# Mutating a minibinder against an Enterococcus KTSC domain

The target was a KTSC domain-containing protein from Enterococcus.

Target sequence: MDMIPVSSSNMVAAGYDSSSQELTVQFQNGAYTHLGVPQYVYDGLMSSPSKGSYYHQNIKRYPYRHGY

Starting minibinder: SPSPEQKAKVLAALLEMAEKIGARAMKDFFDKYWDGDEEAARAFKRLLRALAEALGMSEREVFDAIHDVYPEFEAKLEELIRREQ

A model of the two together, with the target as the first chain:
Amino acid sequence: MDMIPVSSSNMVAAGYDSSSQELTVQFQNGAYTHLGVPQYVYDGLMSSPSKGSYYHQNIKRYPYRHGY
Amino acid sequence: SPSPEQKAKVLAALLEMAEKIGARAMKDFFDKYWDGDEEAARAFKRLLRALAEALGMSEREVFDAIHDVYPEFEAKLEELIRREQ
């Protein structure tokens, strides 16, 4: 999974593995890997003007594990 | 991962803060944090440090606990705000 740095005060980087449908977000103080995330949701995150807000509204609801 | 007990302590502390400063103020603070507001981000770092010290947890444990309990906390804030209207 390639982690792509993002310009945000709370999110540091995000990455997506399409074969496993895992989306990982790295915040300054922790990281979470969300499961069963379709490609278009990741694409939406990376194109959004507020990645933290997009995450909270659209991604956080997916089941996740702490870390990578 | 934070334990259920650690998450309960963090949720209780957040709700106590909401009671002290007001549910709308807390909701506005977290909304700004999610929007990437730099002042809110600095305040959030201070909150993590304060909770870590008060509860005997690492900052990572506090952050994970907040992350895990946030849907419940936000629902409580929204309920309290509705009662004020």

All structures and binding outcomes here were predicted computationally, and none was measured.

## 1. G36R

Binder Gly36, in the loop after helix 2, made a backbone hydrogen bond to target Ser9. Arginine here was predicted to weaken binding greatly. The mutant could not be placed reliably on the target, perhaps because the loop needed glycine's small size or backbone flexibility.

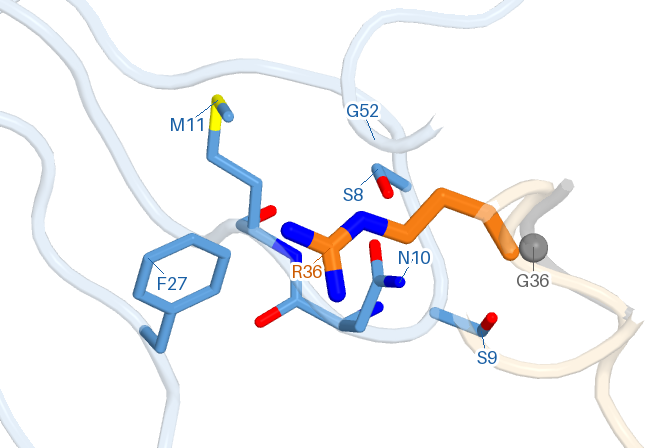
G36R overlaid on the earlier pose, with the old residue gray, the new one orange and target residues, including Ser9, Asn10 and Gly52, blue. Only one of the repeated predictions is pictured each time, with dashes for its possible hydrogen bonds; some don't hold up in repeat predictions, and the text doesn't count them.

## 2. P71D

Pro71, in binder helix 4, only grazed target Lys60. With aspartate in its place, the mutant ranked higher and became the working design. Asp71 formed a salt bridge with that lysine, and binder His67 gained a hydrogen bond to target Tyr64. Pairing a nearby positive charge with a carboxylate was the likely benefit.

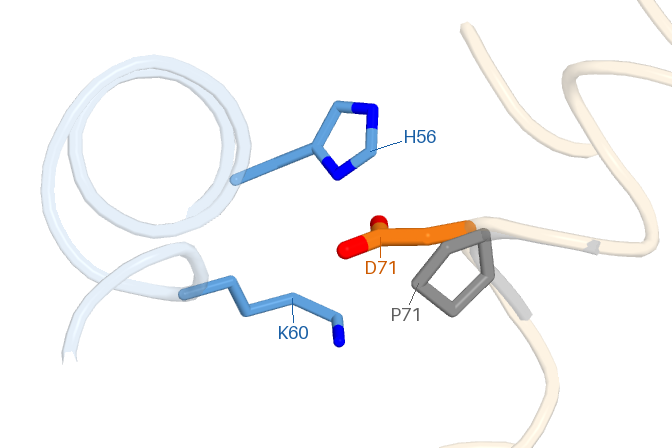
P71D beside target His56 and Lys60.

## 3. G36Y

Tyrosine replaced binder Gly36, the loop residue whose backbone bonded to target Ser9. The predicted effect was strongly negative. Tyr36 kept that bond and rested against target Ser8, Ser9, Asn10 and Gly52, but binder Asp35 lost a backbone hydrogen bond to target Ser50. As with arginine, a bulky residue may have strained the loop, costing more than the added packing returned.

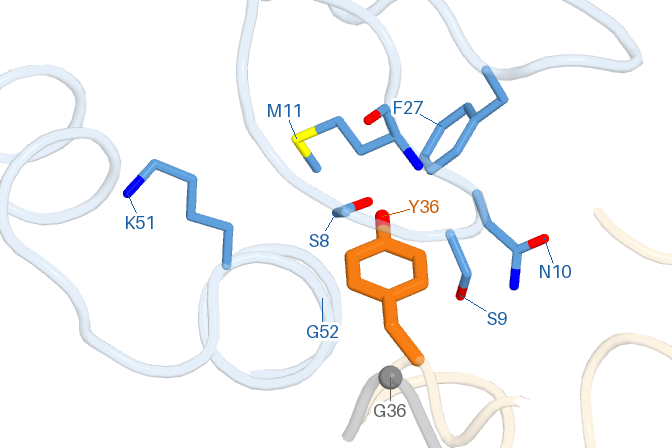
G36Y among target residues including Ser8, Ser9, Asn10 and Gly52.

## 4. D68K

Asp68, on binder helix 4, hydrogen-bonded to target Tyr64 and His66. Reversing its charge with lysine was expected to reduce affinity sharply. No dependable binding arrangement emerged. Lysine's longer, positively charged side chain cannot accept hydrogen bonds as a carboxylate does, which probably left those partners unsatisfied.

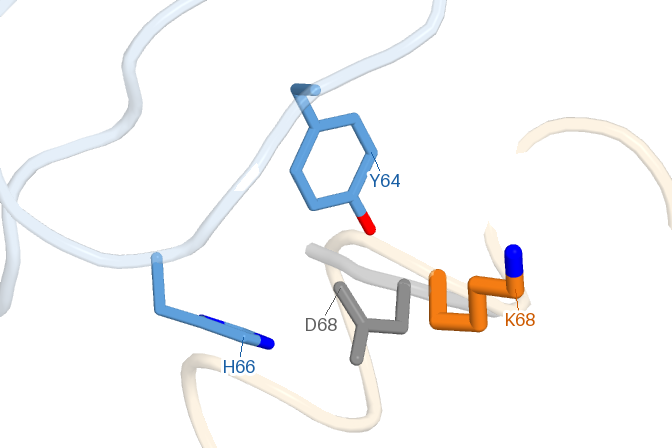
D68K with target Tyr64 and His66.

## 5. D68Y

The same binder aspartate, bonded to target Tyr64 and His66, was changed to tyrosine. This mutant ranked far lower than the working design, and its position on the target was uncertain. Since tyrosine is neutral, the shared problem was more likely the loss of a compact carboxylate than lysine's positive charge alone.

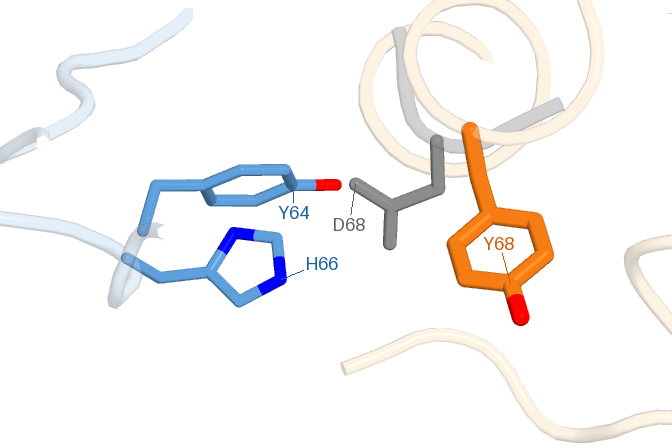
D68Y with target Tyr64 and His66.

## 6. D71L

Leucine replaced binder Asp71, the helix 4 salt-bridge partner of target Lys60. Binding was predicted to weaken, so aspartate stayed. Leu71 only brushed target His56 and Lys60. Binder His67 gained a hydrogen bond to that lysine and binder Tyr70 settled against it, but these apparently did not make up for the missing charge pair.

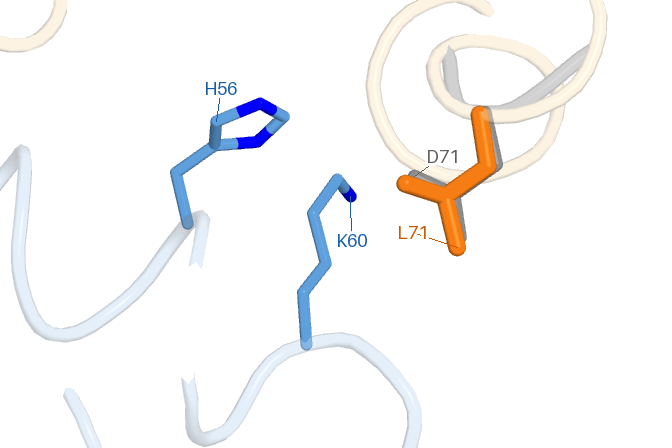
D71L near target His56 and Lys60.

## 7. Y33F

Tyr33, in binder helix 2, lay against target Asn10 and made a backbone hydrogen bond to it. Removing its hydroxyl left predicted affinity essentially unchanged, and the working design kept tyrosine. Phe33 preserved both interactions, suggesting that the hydroxyl contributed little. Elsewhere, binder Trp34 traded contact with target Tyr55 for Phe27, and binder Glu74 lost its bond to target His56, without a clear net cost.

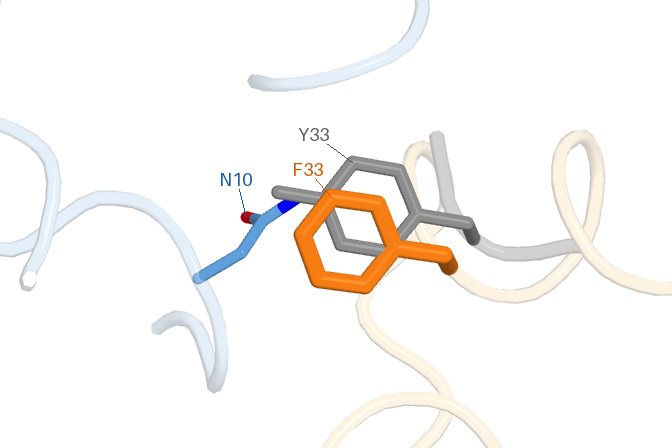
Y33F next to target Asn10.

## 8. Y70M

Binder Tyr70, which leaned on target His56 from helix 4, became methionine. The mutation was expected to enhance affinity and was carried forward. Met70 made only glancing contact with target His56 and Lys60, so the contacts did not explain the gain. A slimmer, more flexible side chain may simply have been easier to accommodate.

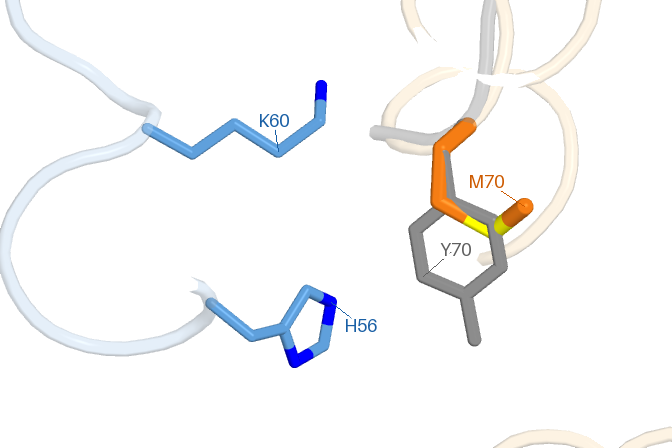
Y70M alongside target His56 and Lys60.

## 9. P2A

Pro2, in the binder's N-terminal loop, lay just within reach of target His66. The alanine mutant ranked lower and was set aside. Ala2 had no consistent target contact, although binder Ser1 now nestled against that histidine. Proline restricts its backbone, so it may have helped by steadying the end of the chain.

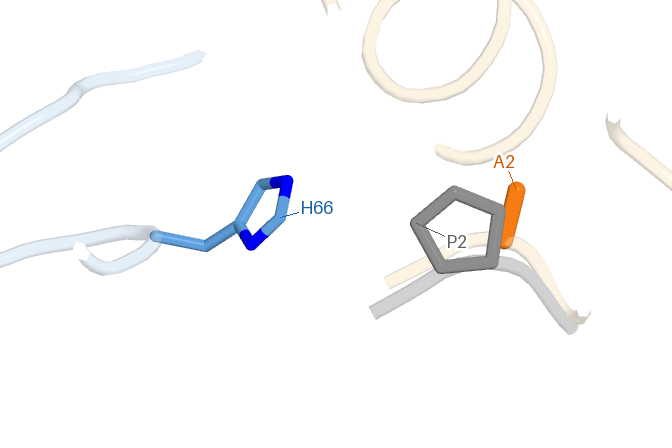
P2A near target His66.

## 10. E38G/K45I/E74K

This mutant changed three binder residues. On helix 3, Glu38 skimmed target Ser9 and Lys45 hydrogen-bonded to target Gln28, while on helix 4, Glu74 hydrogen-bonded to target His56. Together, the mutations were predicted to weaken binding severely.

The binder adopted a different pose, with Ile45 against target Gln21, Gly36 and Pro38, and neither Gly38 nor Lys74 held a lasting contact. Losing two polar interactions and putting glycine in a helix could each have mattered, but their effects could not be separated.

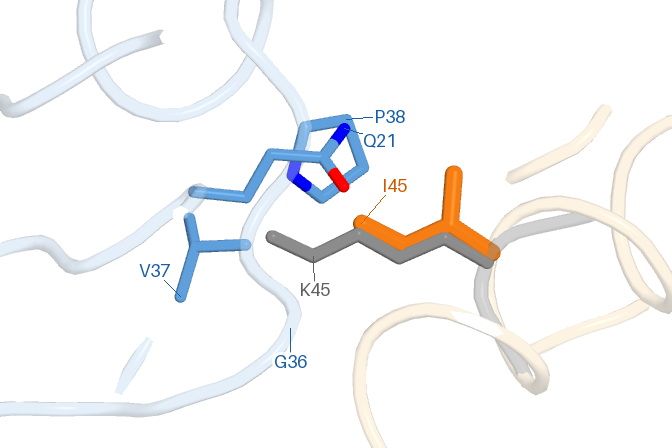
K45I with target Gln21, Gly36, Val37 and Pro38, with the old binder overlaid on the new pose.

## 11. D64Y

Asp64, on binder helix 4, hydrogen-bonded to target Tyr32. The predicted effect of tyrosine was positive, and it joined the working design. The new binder Tyr64 lay across target Gly30, Tyr32 and His66, hydrogen-bonded to the backbone of target Ala31, and made a backbone hydrogen bond to target Tyr32. A broad ring with a polar tip plausibly suited this mix of aromatic side chains and accessible backbone.

Further away, binder Asp35 gained hydrogen bonds to target Ser50 and Ser53, and binder Ala41 met target Ser9. In exchange, binder His67 gave up its bonds to target Tyr55 and Tyr64 and its packing against Lys60.

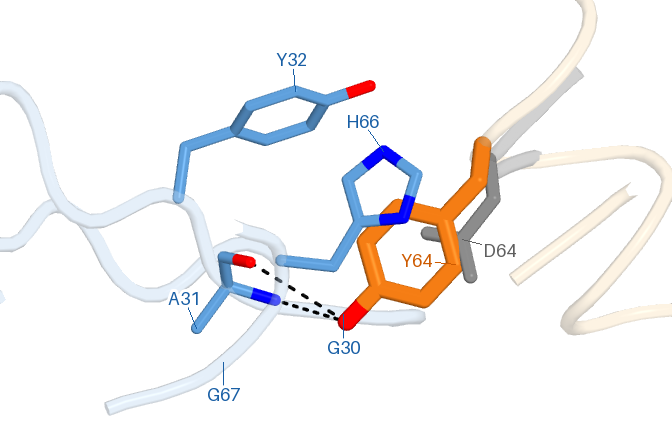
D64Y with target Gly30, Ala31, Tyr32 and His66.

## 12. E74R

Arginine replaced Glu74, which hydrogen-bonded to target His56 from binder helix 4. This was expected to reduce affinity, and glutamate remained. Arg74 scarcely reached the histidine. Binder Asp35 also lost its bond to target Ser50, and binder Met70 no longer rested on target Lys60. The histidine probably favored an acidic hydrogen-bond acceptor over a positively charged donor.

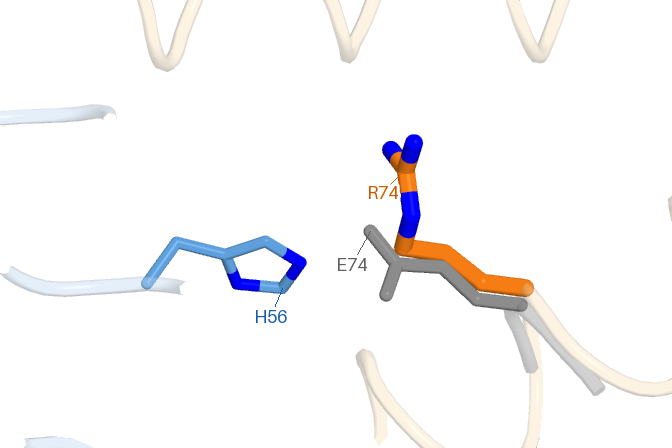
E74R beside target His56.

## 13. S1Q

The binder's first residue, Ser1, hydrogen-bonded to target His66. With glutamine there, the mutant ranked lower. Gln1 touched the histidine but made no hydrogen bond, suggesting that the shorter serine held its polar groups at a more suitable distance.

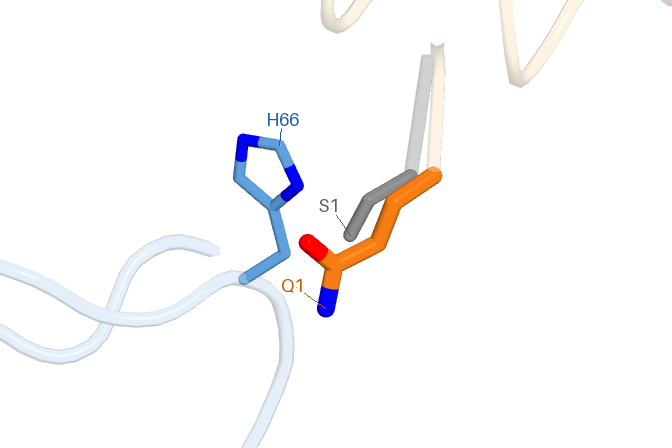
S1Q next to target His66.

## 14. W34Q

Trp34, on binder helix 2, nestled among target Gly52, Tyr55, His56 and Lys60, with a backbone-to-backbone hydrogen bond to Ser53. Glutamine was predicted to weaken binding drastically. Of those interactions, Gln34 retained only the packing against His56. Binder Asp35 also lost its bond to target Ser50, while binder Phe63 and Met70 lost their packing against target Tyr32 and Lys60, respectively. The large indole ring likely served as an anchor that helped seat the rest of the interface.

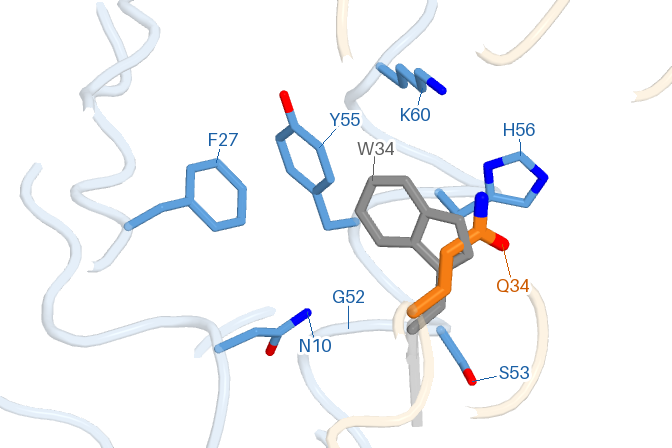
W34Q among target residues including Gly52, Ser53, Tyr55, His56 and Lys60.

## 15. D68H

By now, binder Asp68 hydrogen-bonded to target Tyr32, Tyr64 and His66, and also pressed against that Tyr64. Histidine in its place had a strongly negative predicted effect. The complex could not be modelled with confidence. Although histidine can form hydrogen bonds, it seemed no better able than lysine or tyrosine to stand in for a small, charged acceptor among several donors.

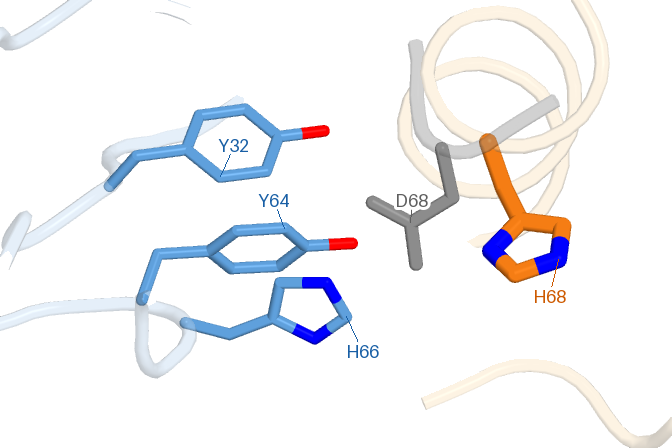
D68H with target Tyr32, Tyr64 and His66.

## 16. G36T/Y64T/D68V

Three binder positions received beta-branched residues. Gly36 had bonded to target Ser9, Tyr64 had covered target Gly30, Tyr32 and His66, and Asp68 had bonded to target Tyr32, Tyr64 and His66. The combination ranked far lower, and no trustworthy placement was found. Earlier single mutants made the changes at positions 36 and 68 plausible causes, though this mutant isolated none of the three.

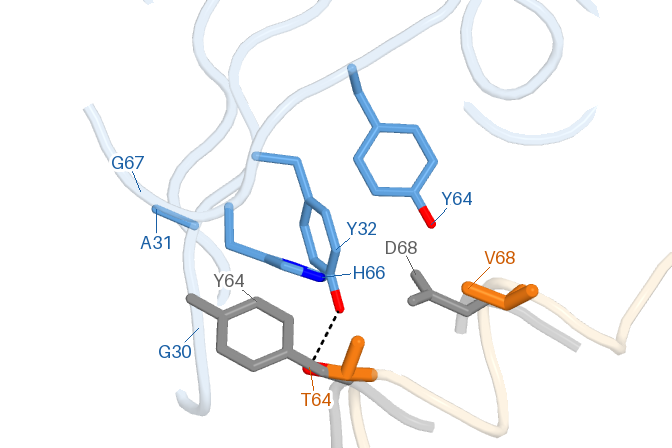
Binder mutations Y64T/D68V with target residues including Gly30, Tyr32, Tyr64 and His66.

## 17. Y64L

Binder Tyr64, which spanned target Gly30, Tyr32 and His66 and bonded to the backbone of Ala31, became leucine. The mutation was expected to reduce affinity greatly. Leu64 still touched target Tyr32 and His66 and kept the backbone bond to Tyr32, but missed Gly30 and Ala31. Binder Asp35, Ala41 and Phe63 also lost interactions with target Ser50, Ser9 and Tyr32, respectively. Hydrophobicity alone appeared insufficient, since tyrosine offered a reach and a flat surface that both leucine and aspartate lacked.

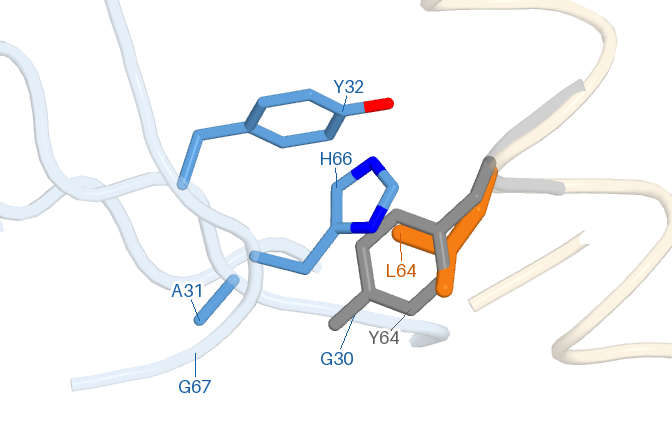
Y64L with target Gly30, Ala31, Tyr32 and His66.

## 18. R24Q/A41V/E61N

Ala41, on binder helix 3, sat against target Ser9, whereas binder Arg24 on helix 2 and Glu61 on helix 4 had no persistent target contact. The triple mutation was predicted to strengthen binding and was kept.

Val41 reached both target Ser9 and Asn10, and binder Trp34 gained a backbone hydrogen bond to that asparagine. Binder Gln24 and Asn61 still made no regular contact. Valine's extra methyl groups may have filled space against the target loop, but no single mutation could be credited.

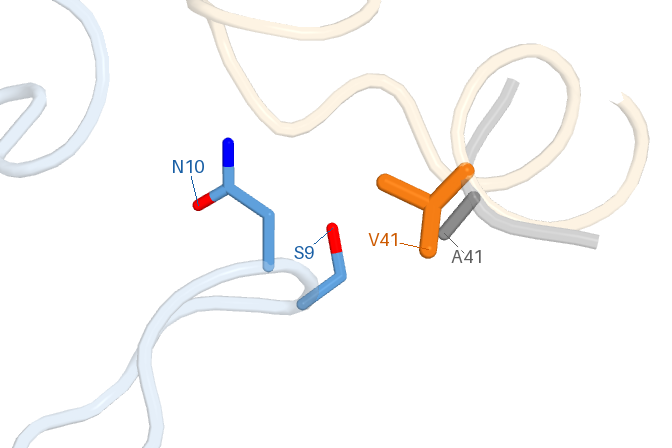
A41V beside target Ser9 and Asn10.

## The final design

The best design carried R24Q/A41V/E61N/D64Y/Y70M/P71D. It ranked far higher than the starting minibinder, and its interface was predicted with confidence.

Final sequence: SPSPEQKAKVLAALLEMAEKIGAQAMKDFFDKYWDGDEEAVRAFKRLLRALAEALGMSERNVFYAIHDVMDEFEAKLEELIRREQ

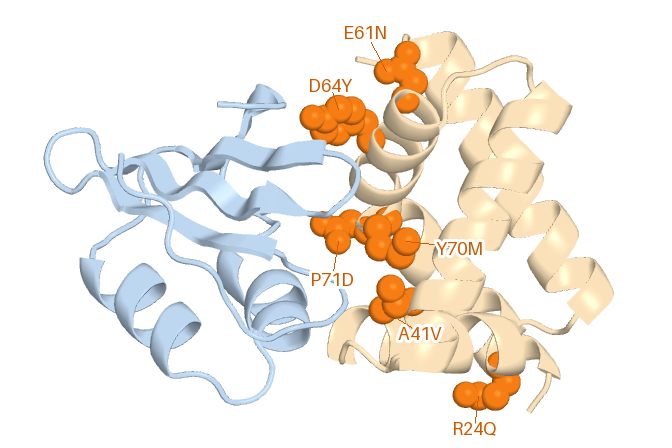
The whole final complex, with the target pale blue, the binder pale orange and the side chains that differ from the start as orange spheres.

## What this target wants from a binder

The predictions favored two aromatic anchors on the binder: tryptophan at 34, against the target helix bearing Gly52, Tyr55 and His56, and tyrosine at 64, across target Gly30, Tyr32 and His66. Binder Phe63 and His67 added packing against target Phe27 and Tyr32, although neither was varied.

They also favored acidic side chains along binder helix 4. Asp68 bonded to target Tyr32, Tyr64 and His66 and tolerated none of the replacements tried. Asp71 paired with target Lys60, and Glu74 with target His56.

Near target Ser9 and Asn10, the preferred binder residues were glycine at 36 and either tyrosine or phenylalanine at 33, with valine at 41 supported only as part of a combination. Elsewhere, the predictions favored keeping binder Ser1 and Pro2 and using methionine over tyrosine at 70.

The changes to avoid, judged by predicted binding, were adding bulk at binder position 36, replacing the rings at 34 or 64 with smaller nonaromatic side chains, and giving up the carboxylates at 68, 71 or 74.